# Tuning a minibinder against a DUF2059 domain-containing protein from Marivita

The surface this binder covers is largely helical, rich in methionine and edged with acidic residues. Methionine side chains are flexible and greasy, so they can mold around a partner, while the acids offer salt bridges. The target is a DUF2059 domain-containing protein from Marivita, and the binder is a 69-residue minibinder with three helices.

Target sequence: MKHVLSIVLFVTLPISALAETQLERLETISEQMTSGMFEAMIRMVEKEGGNPAPLRDAIPDSTWNDVYRDAGACLLDRYTNASSASVVDDMLDRMEAFIPQIAEMDLETMEEDTDFLPEGISEEFSLQVNSECGLTNLMMERMEESGFMAAMMQSMMEIDAQ

Starting binder sequence: MKKRPKAFRELHLAFAGMYLNKAEREGPPEDLPELRRIRALLEAAERNGADEEEHDRVRDAIKAFERRR

Predicted structure:
Amino acid sequence: MKHVLSIVLFVTLPISALAETQLERLETISEQMTSGMFEAMIRMVEKEGGNPAPLRDAIPDSTWNDVYRDAGACLLDRYTNASSASVVDDMLDRMEAFIPQIAEMDLETMEEDTDFLPEGISEEFSLQVNSECGLTNLMMERMEESGFMAAMMQSMMEIDAQ
Amino acid sequence: MKKRPKAFRELHLAFAGMYLNKAEREGPPEDLPELRRIRALLEAAERNGADEEEHDRVRDAIKAFERRR
Repeated sequence: MKHVLSIVLFVTLPISALAETQLERLETISEQMTSGMFEAMIRMVEKEGGNPAPLRDAIPDSTWNDVYRDAGACLLDRYTNASSASVVDDMLDRMEAFIPQIAEMDLETMEEDTDFLPEGISEEFSLQVNSECGLTNLMMERMEESGFMAAMMQSMMEIDAQ
Repeated sequence: MKKRPKAFRELHLAFAGMYLNKAEREGPPEDLPELRRIRALLEAAERNGADEEEHDRVRDAIKAFERRR
């Protein structure tokens, strides 16, 4: 009797009242990391003698829409199948612990600071998932739409000519 | 120019890689100024001292890009 009532009570609770989903966690992480990544790239250009203003004017939108959420769900499914839900939770925990440091990201140290891949998930696998789930193309499209791709190419060419 | 930081060199490679992935799926851009910019980016990545593995990736990518013209 007691166990049946407990099971029924949990089933009737809204999912949002119980816990934030892995997809909701990933969305928050992605929006902050992506924004921080663009800022870090602009800081690198400025340190190399380039003009940061055209890049700042062209920073892409980092927020998720439904297409991005579908791609994120695809990624979480692929990582879970290659490992487990608990391994993915641990990865998300480590990424969330990094969020307070995003404003200070530096491209020269970023790989050391942002190596979140768990054991059992290789860099090659993660790049393949990004491509297969469409995340690589989605980000590229946003960077093209905002003008960031063109602005970065121009900045790199100008710096290389110095 | 050979003295740019490793991170700046890697940024060149990252942007070159993004354009090459797009070109593999959609073909190279038909806009001549855009095509020139992409080729220049790939050549700059090569000049900025990609290591042997990065250099091979960039060189293979340049050849693949040119085959699609």

All structures here are predictions, and each effect comes from a computed assessment of the interface, not from a measurement. Every trial mutates the best design so far and is compared with it. Mutations are always in the binder, and the residues they contact are the target's.

## Trial 1: R4M, K22Q, I38L

R4M, K22Q and I38L are together predicted to be deleterious. R4, in the binder's opening loop, forms a salt bridge with target E48 and hydrogen bonds to the backbone of E48 and I159. Methionine can do neither. In helix 1, Q22 gives up lysine's salt bridge to target E144, although binder R25 picks one up as the binder shifts. Position 38 lies off the interface, so the lost polar contacts are the likelier cost.

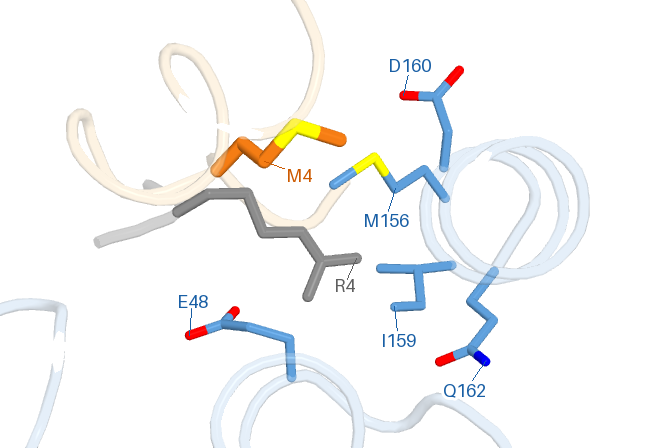
R4M near target E48, M156, I159 and D160, with the old side chain gray, the new one orange and target residues blue. Only one of the repeated predictions is pictured each time, with dashes for its possible hydrogen bonds; the discussion ignores those that don't recur across predictions.

## Trial 2: F8I, F15M, Y19D

With F8I, F15M and Y19D, predicted binding is greatly reduced. These helix 1 aromatics all lie against methionines, with F15 nestled among target M41, M143, F148, M149 and M152. The mutant cannot be placed reliably, so its contacts are unknown. Removing three rings and adding a charge plausibly undermines the hydrophobic center.

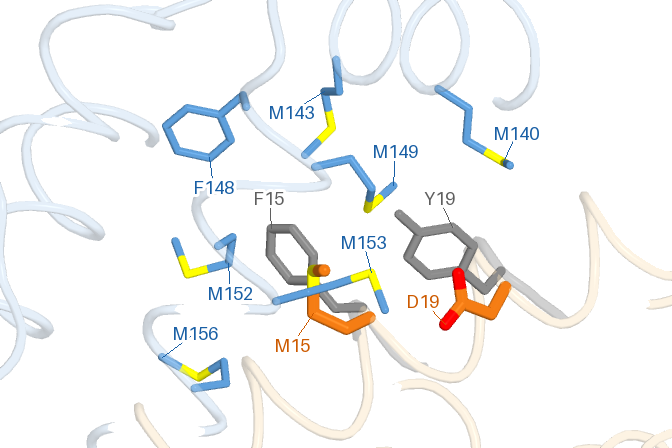
F15M and Y19D with target M140, M143, F148, M149, M152, M153 and M156.

## Trial 3: R4Q, Y19L, E34P

Predicted affinity falls with R4Q, Y19L and E34P. Glutamine is polar but uncharged, and it only grazes target E48 and I159, where arginine was anchored. L19 trades target M140 and M149 for M153. P34 is away from the target, though proline could strain helix 2.

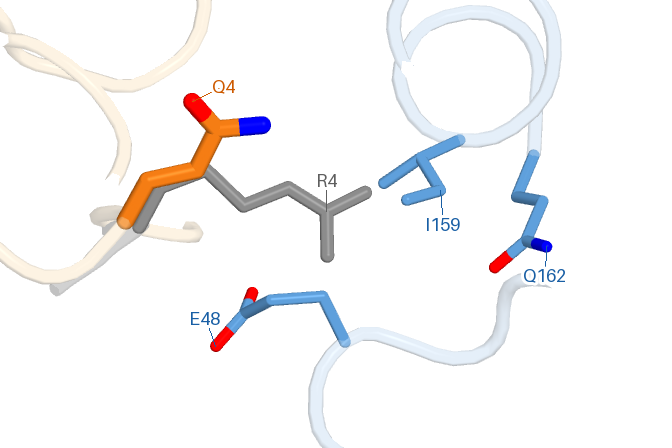
R4Q beside target E48, I159 and Q162.

## Trial 4: F8M, E10A, M18A

F8M, E10A and M18A are expected to reduce affinity, and the modelled placement becomes uncertain. Beforehand, F8 rests against target M44, E48, M156 and I159, M18 covers M140, M143 and M149, and E10 has no lasting partner. Thinning both ends of helix 1's hydrophobic stripe may be the cause.

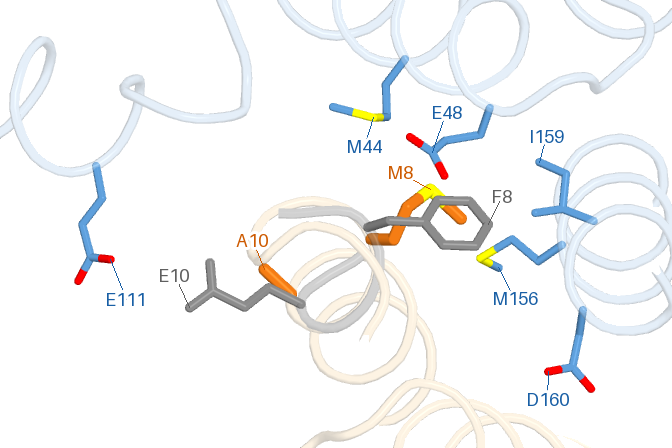
F8M and E10A with target M44, E48, E111, M156, I159 and D160.

## Trial 5: F15Y, A40Y, L41W

Predicted binding is weaker with F15Y, A40Y and L41W. The larger rings on helix 2 add contacts, Y40 with target M153 and M157, and W41 with M149 and M152. However, Y15 loses target M41 and F148, perhaps because its hydroxyl suits that oily pocket poorly, and binder K22 loses its salt bridge. Added bulk does not guarantee a better fit.

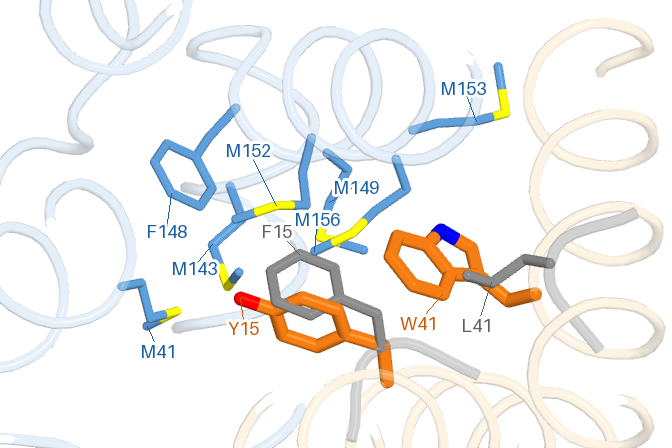
F15Y and L41W among target M41, M143, F148, M149, M152, M153 and M156.

## Trial 6: H12M, A16V

H12M and A16V are predicted to be beneficial, and both are carried forward. M12 keeps histidine's contact with target M156 but offers a nonpolar chain, probably a better match for methionine. V16, one turn along helix 1, has no persistent contact in this model. The binder also repositions: helix 2 releases target M153, while R59 and K63 on helix 3 form salt bridges with target D160. The gain may be partly indirect, and neither mutation can be credited alone.

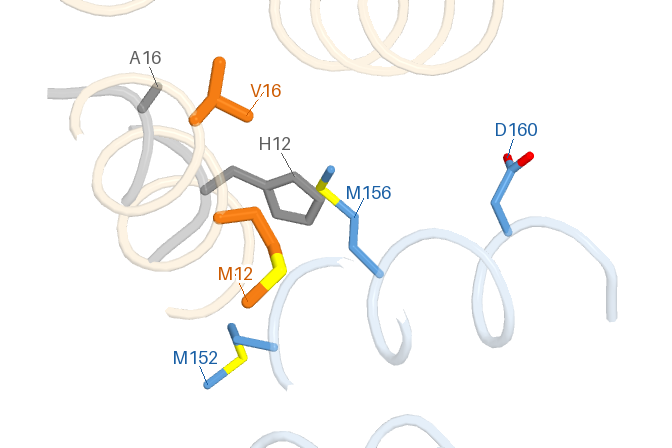
H12M and A16V near target M152, M156 and D160.

## Trial 7: K2V, R4E, R59A

The combination K2V, R4E and R59A is predicted to be deleterious. Reversing the charge at position 4 removes the link to target E48 and puts an acid near target D160. A59 is too short and lacks the charge to keep arginine's bridge to D160, while position 2 stays clear of the target. These acidic edges appear to favor positive partners.

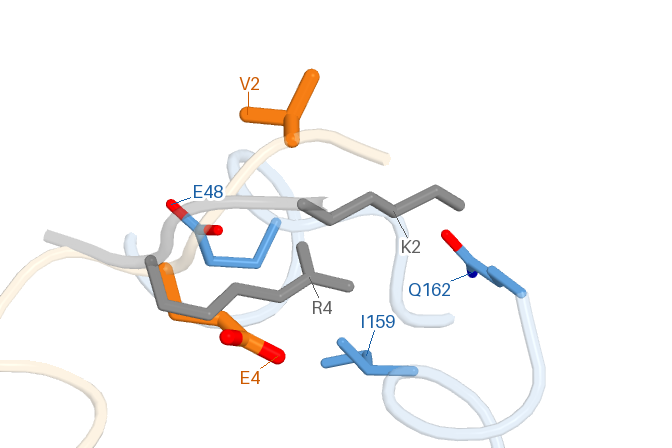
R4E and K2V with target E48, I159 and Q162.

## Trial 8: N21S, K63T

N21S with K63T lowers predicted affinity. Position 21 in helix 1 only brushes target M140, before and after. T63 loses lysine's contacts with target M157 and D160, and binder R59 also lets go of D160. Losing both salt bridges may outweigh a few new hydrophobic contacts elsewhere.

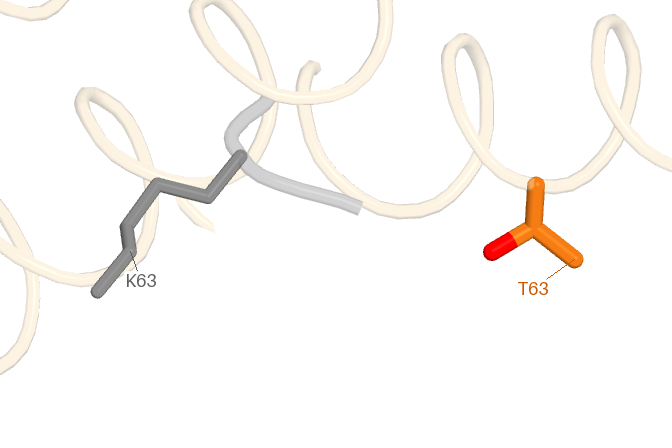
K63T, with the old binder laid onto the new pose and no target residue close enough to draw.

## Trial 9: R4Y, F15W, Y19W

Predicted binding is much weaker with R4Y, F15W and Y19W. Y4 abandons target E48 for M156 and D160. W15 leaves most of phenylalanine's pocket and hydrogen bonds to target E144, while W19 moves from M153 to E144. The binder is displaced, and its F8 loses target M44 and E48. Tryptophan may be too large for the original fit.

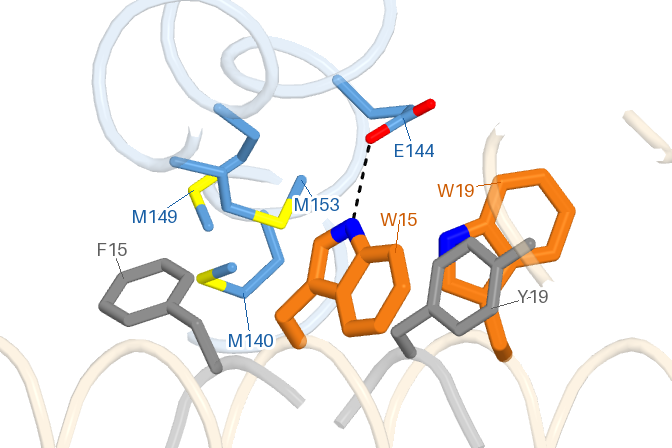
F15W and Y19W with target M140, E144, M149 and M153, the old binder laid onto the new pose.

## Trial 10: E46I, K63T

E46I and K63T are predicted to be neutral and are not kept. Position 46 in helix 2 does not engage the target. T63 again gives up the bridge to target D160 and only skims M157, but this time binder R59 keeps its hold. The K63 salt bridge therefore looks dispensable.

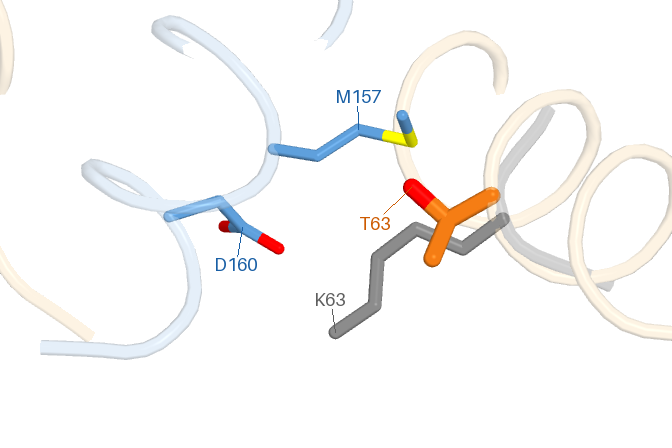
K63T beside target M157 and D160.

## Trial 11: M18F, R25Y, R59H

Predicted affinity falls sharply with M18F, R25Y and R59H. F18 keeps methionine's partners and adds target E144. However, Y25 exchanges a salt bridge with E144 for contact with target S131 and T136, and H59 offers D160 a hydrogen bond in place of a charge pair. The binder moves, and its R4 swings from target E48 to D160. Disturbing the anchors at both ends probably contributes.

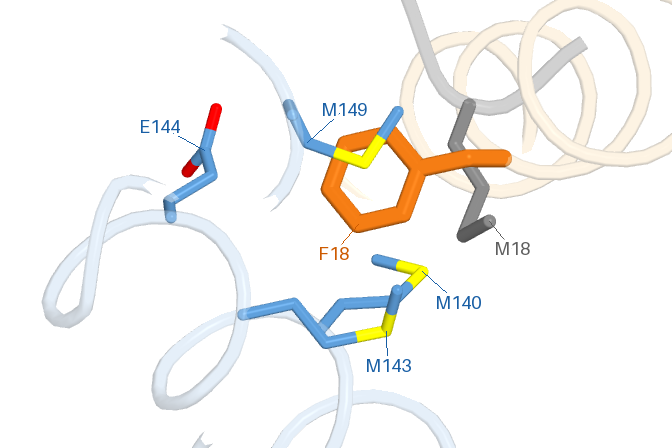
M18F with target M140, M143, E144 and M149.

## Trial 12: K2E, F8E, R59K

K2E, F8E and R59K are expected to reduce affinity substantially. K59 preserves the bridge to target D160, and position 2 remains out of contact. That makes F8E the main suspect: it replaces a hydrophobic ring with an acid next to target E48 and loses I159. Binder R4 also drops its hydrogen bond to the E48 backbone.

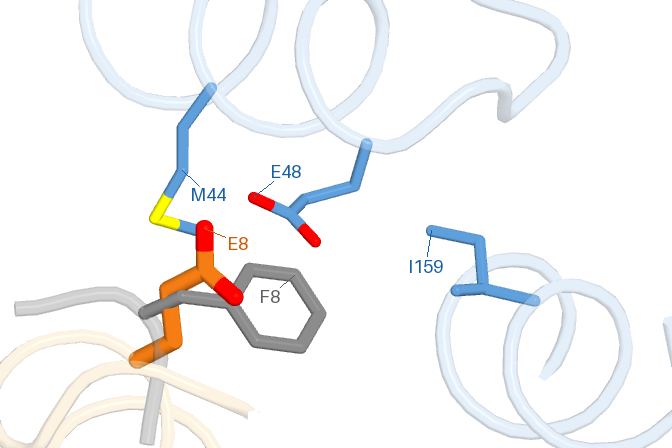
F8E beside target M44, E48 and I159.

## Trial 13: M18L, N21R

Predicted binding is essentially unchanged by M18L and N21R, so neither is adopted. L18 retains target M143 and M149 but loses M140. The longer R21 reaches M140 and hydrogen bonds to target N137. The changes may offset each other, or both may matter little.

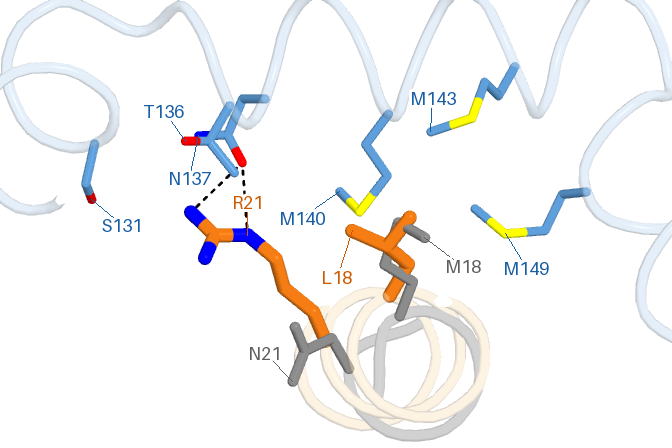
M18L and N21R with target S131, T136, N137, M140, M143 and M149.

## Trial 14: L11F, F15Y

L11F with F15Y is predicted to be strongly deleterious. F11, in helix 1, keeps leucine's contacts with target M41 and M152 and adds M44. Y15 leaves target M41, M143 and F148, and hydrogen bonds to the M149 backbone. As in trial 5, tyrosine fails to sit where phenylalanine does, and a bulkier neighbor may add crowding.

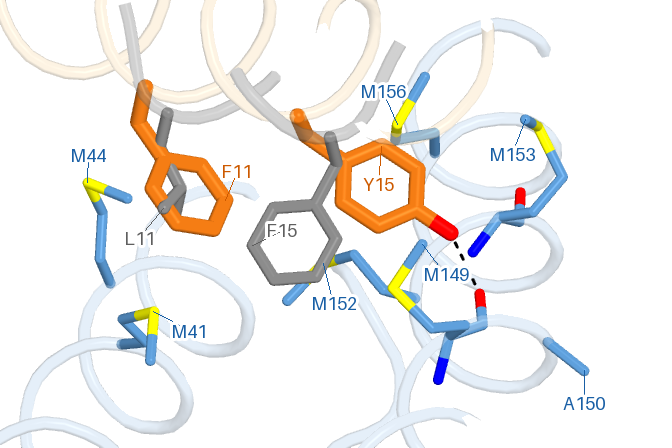
F15Y and L11F with target M41, M44, M149, M152, M153 and M156.

## Trial 15: L11I, F15M, I62V

With L11I, F15M and I62V, predicted binding is reduced. I11 turns from target M41 and M152 toward M44 and L107, and M15 retains only M143 and M152. In helix 3, V62 meets target M153 instead of M157. All three remain hydrophobic, which suggests that shape matters as well as greasiness.

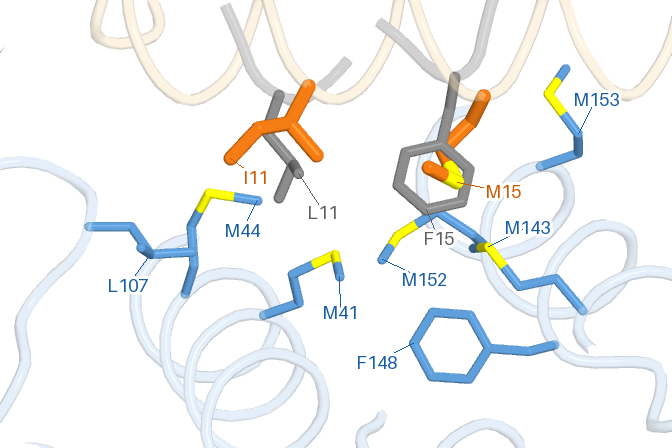
F15M and L11I among target M41, M44, L107, M143, F148, M152 and M153.

## Trial 16: A44E, H55F, K63T

Predicted affinity rises with A44E, H55F and K63T, and all three join the best design so far. Binder E44 in helix 2 makes no lasting contact, and F55 in helix 3 only grazes target M156. T63 loses the D160 bridge but stays against M157. Meanwhile binder R59 gains target M156 and I62 gains M153, so helix 3 may seat more snugly. K63T brought no gain in its earlier pairings, which hints at a role for the other two mutations without isolating either.

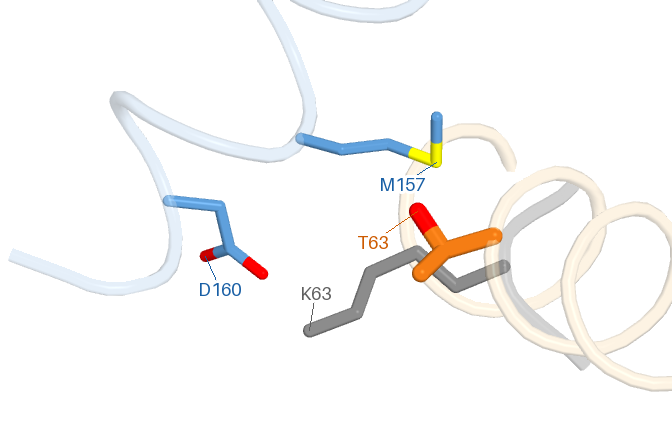
K63T with target M157 and D160.

## Trial 17: F8M, M12T, R59V

F8M, M12T and R59V leave predicted binding far weaker. M8 trades target I159 for M156, and the shorter T12 keeps M156 but misses M152, which M12 now reaches. V59 cannot form a salt bridge with target D160. Binder R4 also loses its polar bonds to E48, so the center and both charged anchors suffer together.

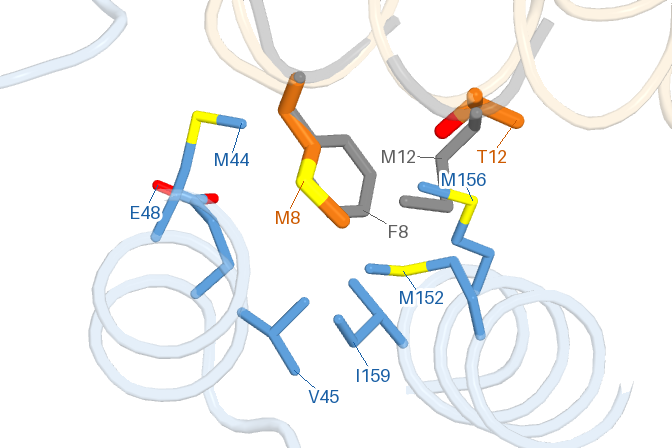
F8M and M12T with target M44, V45, E48, M152, M156 and I159.

## Trial 18: P5L, L11K, Y19F

A large loss of affinity is predicted for P5L, L11K and Y19F, and no dependable binding arrangement emerges. In the parent, loop residue P5 touches target E48 and E108, L11 lies against M41 and M152, and Y19 meets M153. Forcing lysine's charge among methionines is a plausible cause, though there are no new contacts to check.

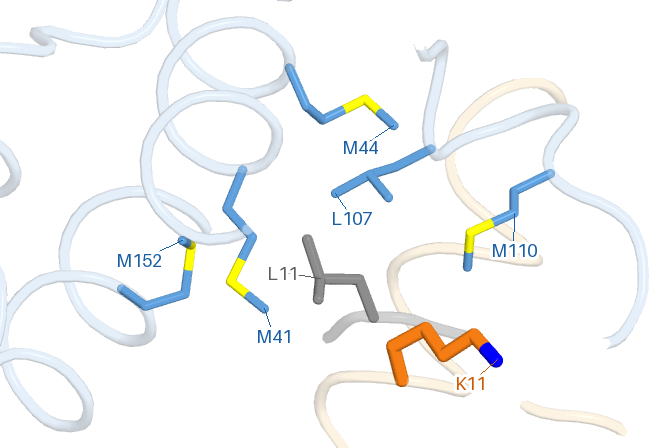
L11K with target M41, M44, L107, M110 and M152.

## Trial 19: K22Y, R25N

K22Y and R25N are expected to reduce affinity. Y22 still leans against target E144, but N25 loses arginine's salt bridge to it. Although binder E26 no longer sits near that acid, removing both positive charges from this end of helix 1 appears to cost more.

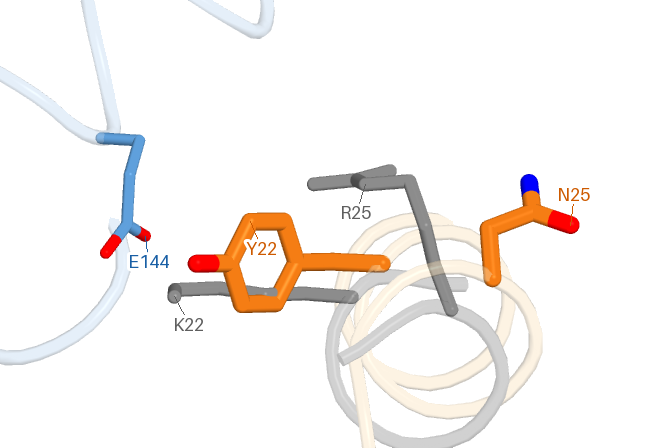
K22Y and R25N beside target E144.

## The final design

The best design overall comes from trial 16. It carries H12M, A16V, A44E, H55F and K63T, and its predicted binding is much stronger than that of the starting design, with a confidently modelled interface.

Final binder sequence: MKKRPKAFRELMLAFVGMYLNKAEREGPPEDLPELRRIRALLEEAERNGADEEEFDRVRDAITAFERRR

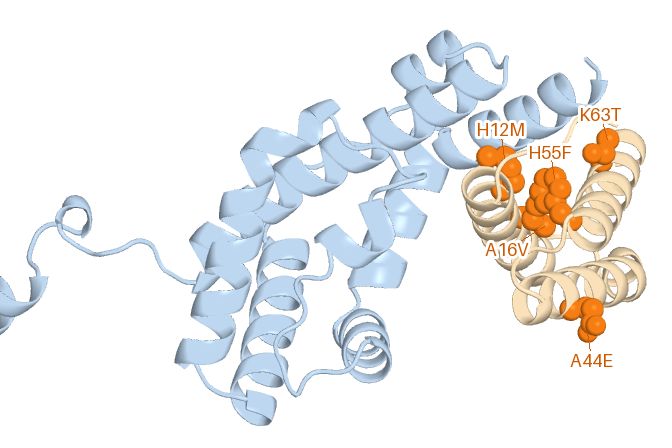
The final complex, with the target pale blue, the binder pale orange and side chains that differ from the start as orange spheres.

## What this target wants from a binder

The predictions favor a well-fitted hydrophobic stripe along helix 1. Binder F8 covers target M44 and I159, L11 meets M41 and M152, and F15 fills the pocket around F148. Every trial that changes one of these three lowers predicted binding, although always alongside other mutations. Nonpolar M12 and V16 extend the stripe over target M152, M153 and M156, and Y19 is best left in place. Position 18 accepts leucine as well as methionine, at least alongside N21R.

At the edges, the predictions favor positive side chains facing the target's acids: binder R4 at E48, R25 and nearby K22 at E144, and R59 at D160. Helix 3 adds I62 against target M153 and T63 against M157, and position 63 needs no charge.

The models argue against charges in the hydrophobic stripe, tyrosine, tryptophan or methionine at position 15, acids facing target E48 or D160, and removal of the arginine anchors. Extra contacts are no safe guide, since several bulkier variants gain them while the central fit and predicted affinity decline.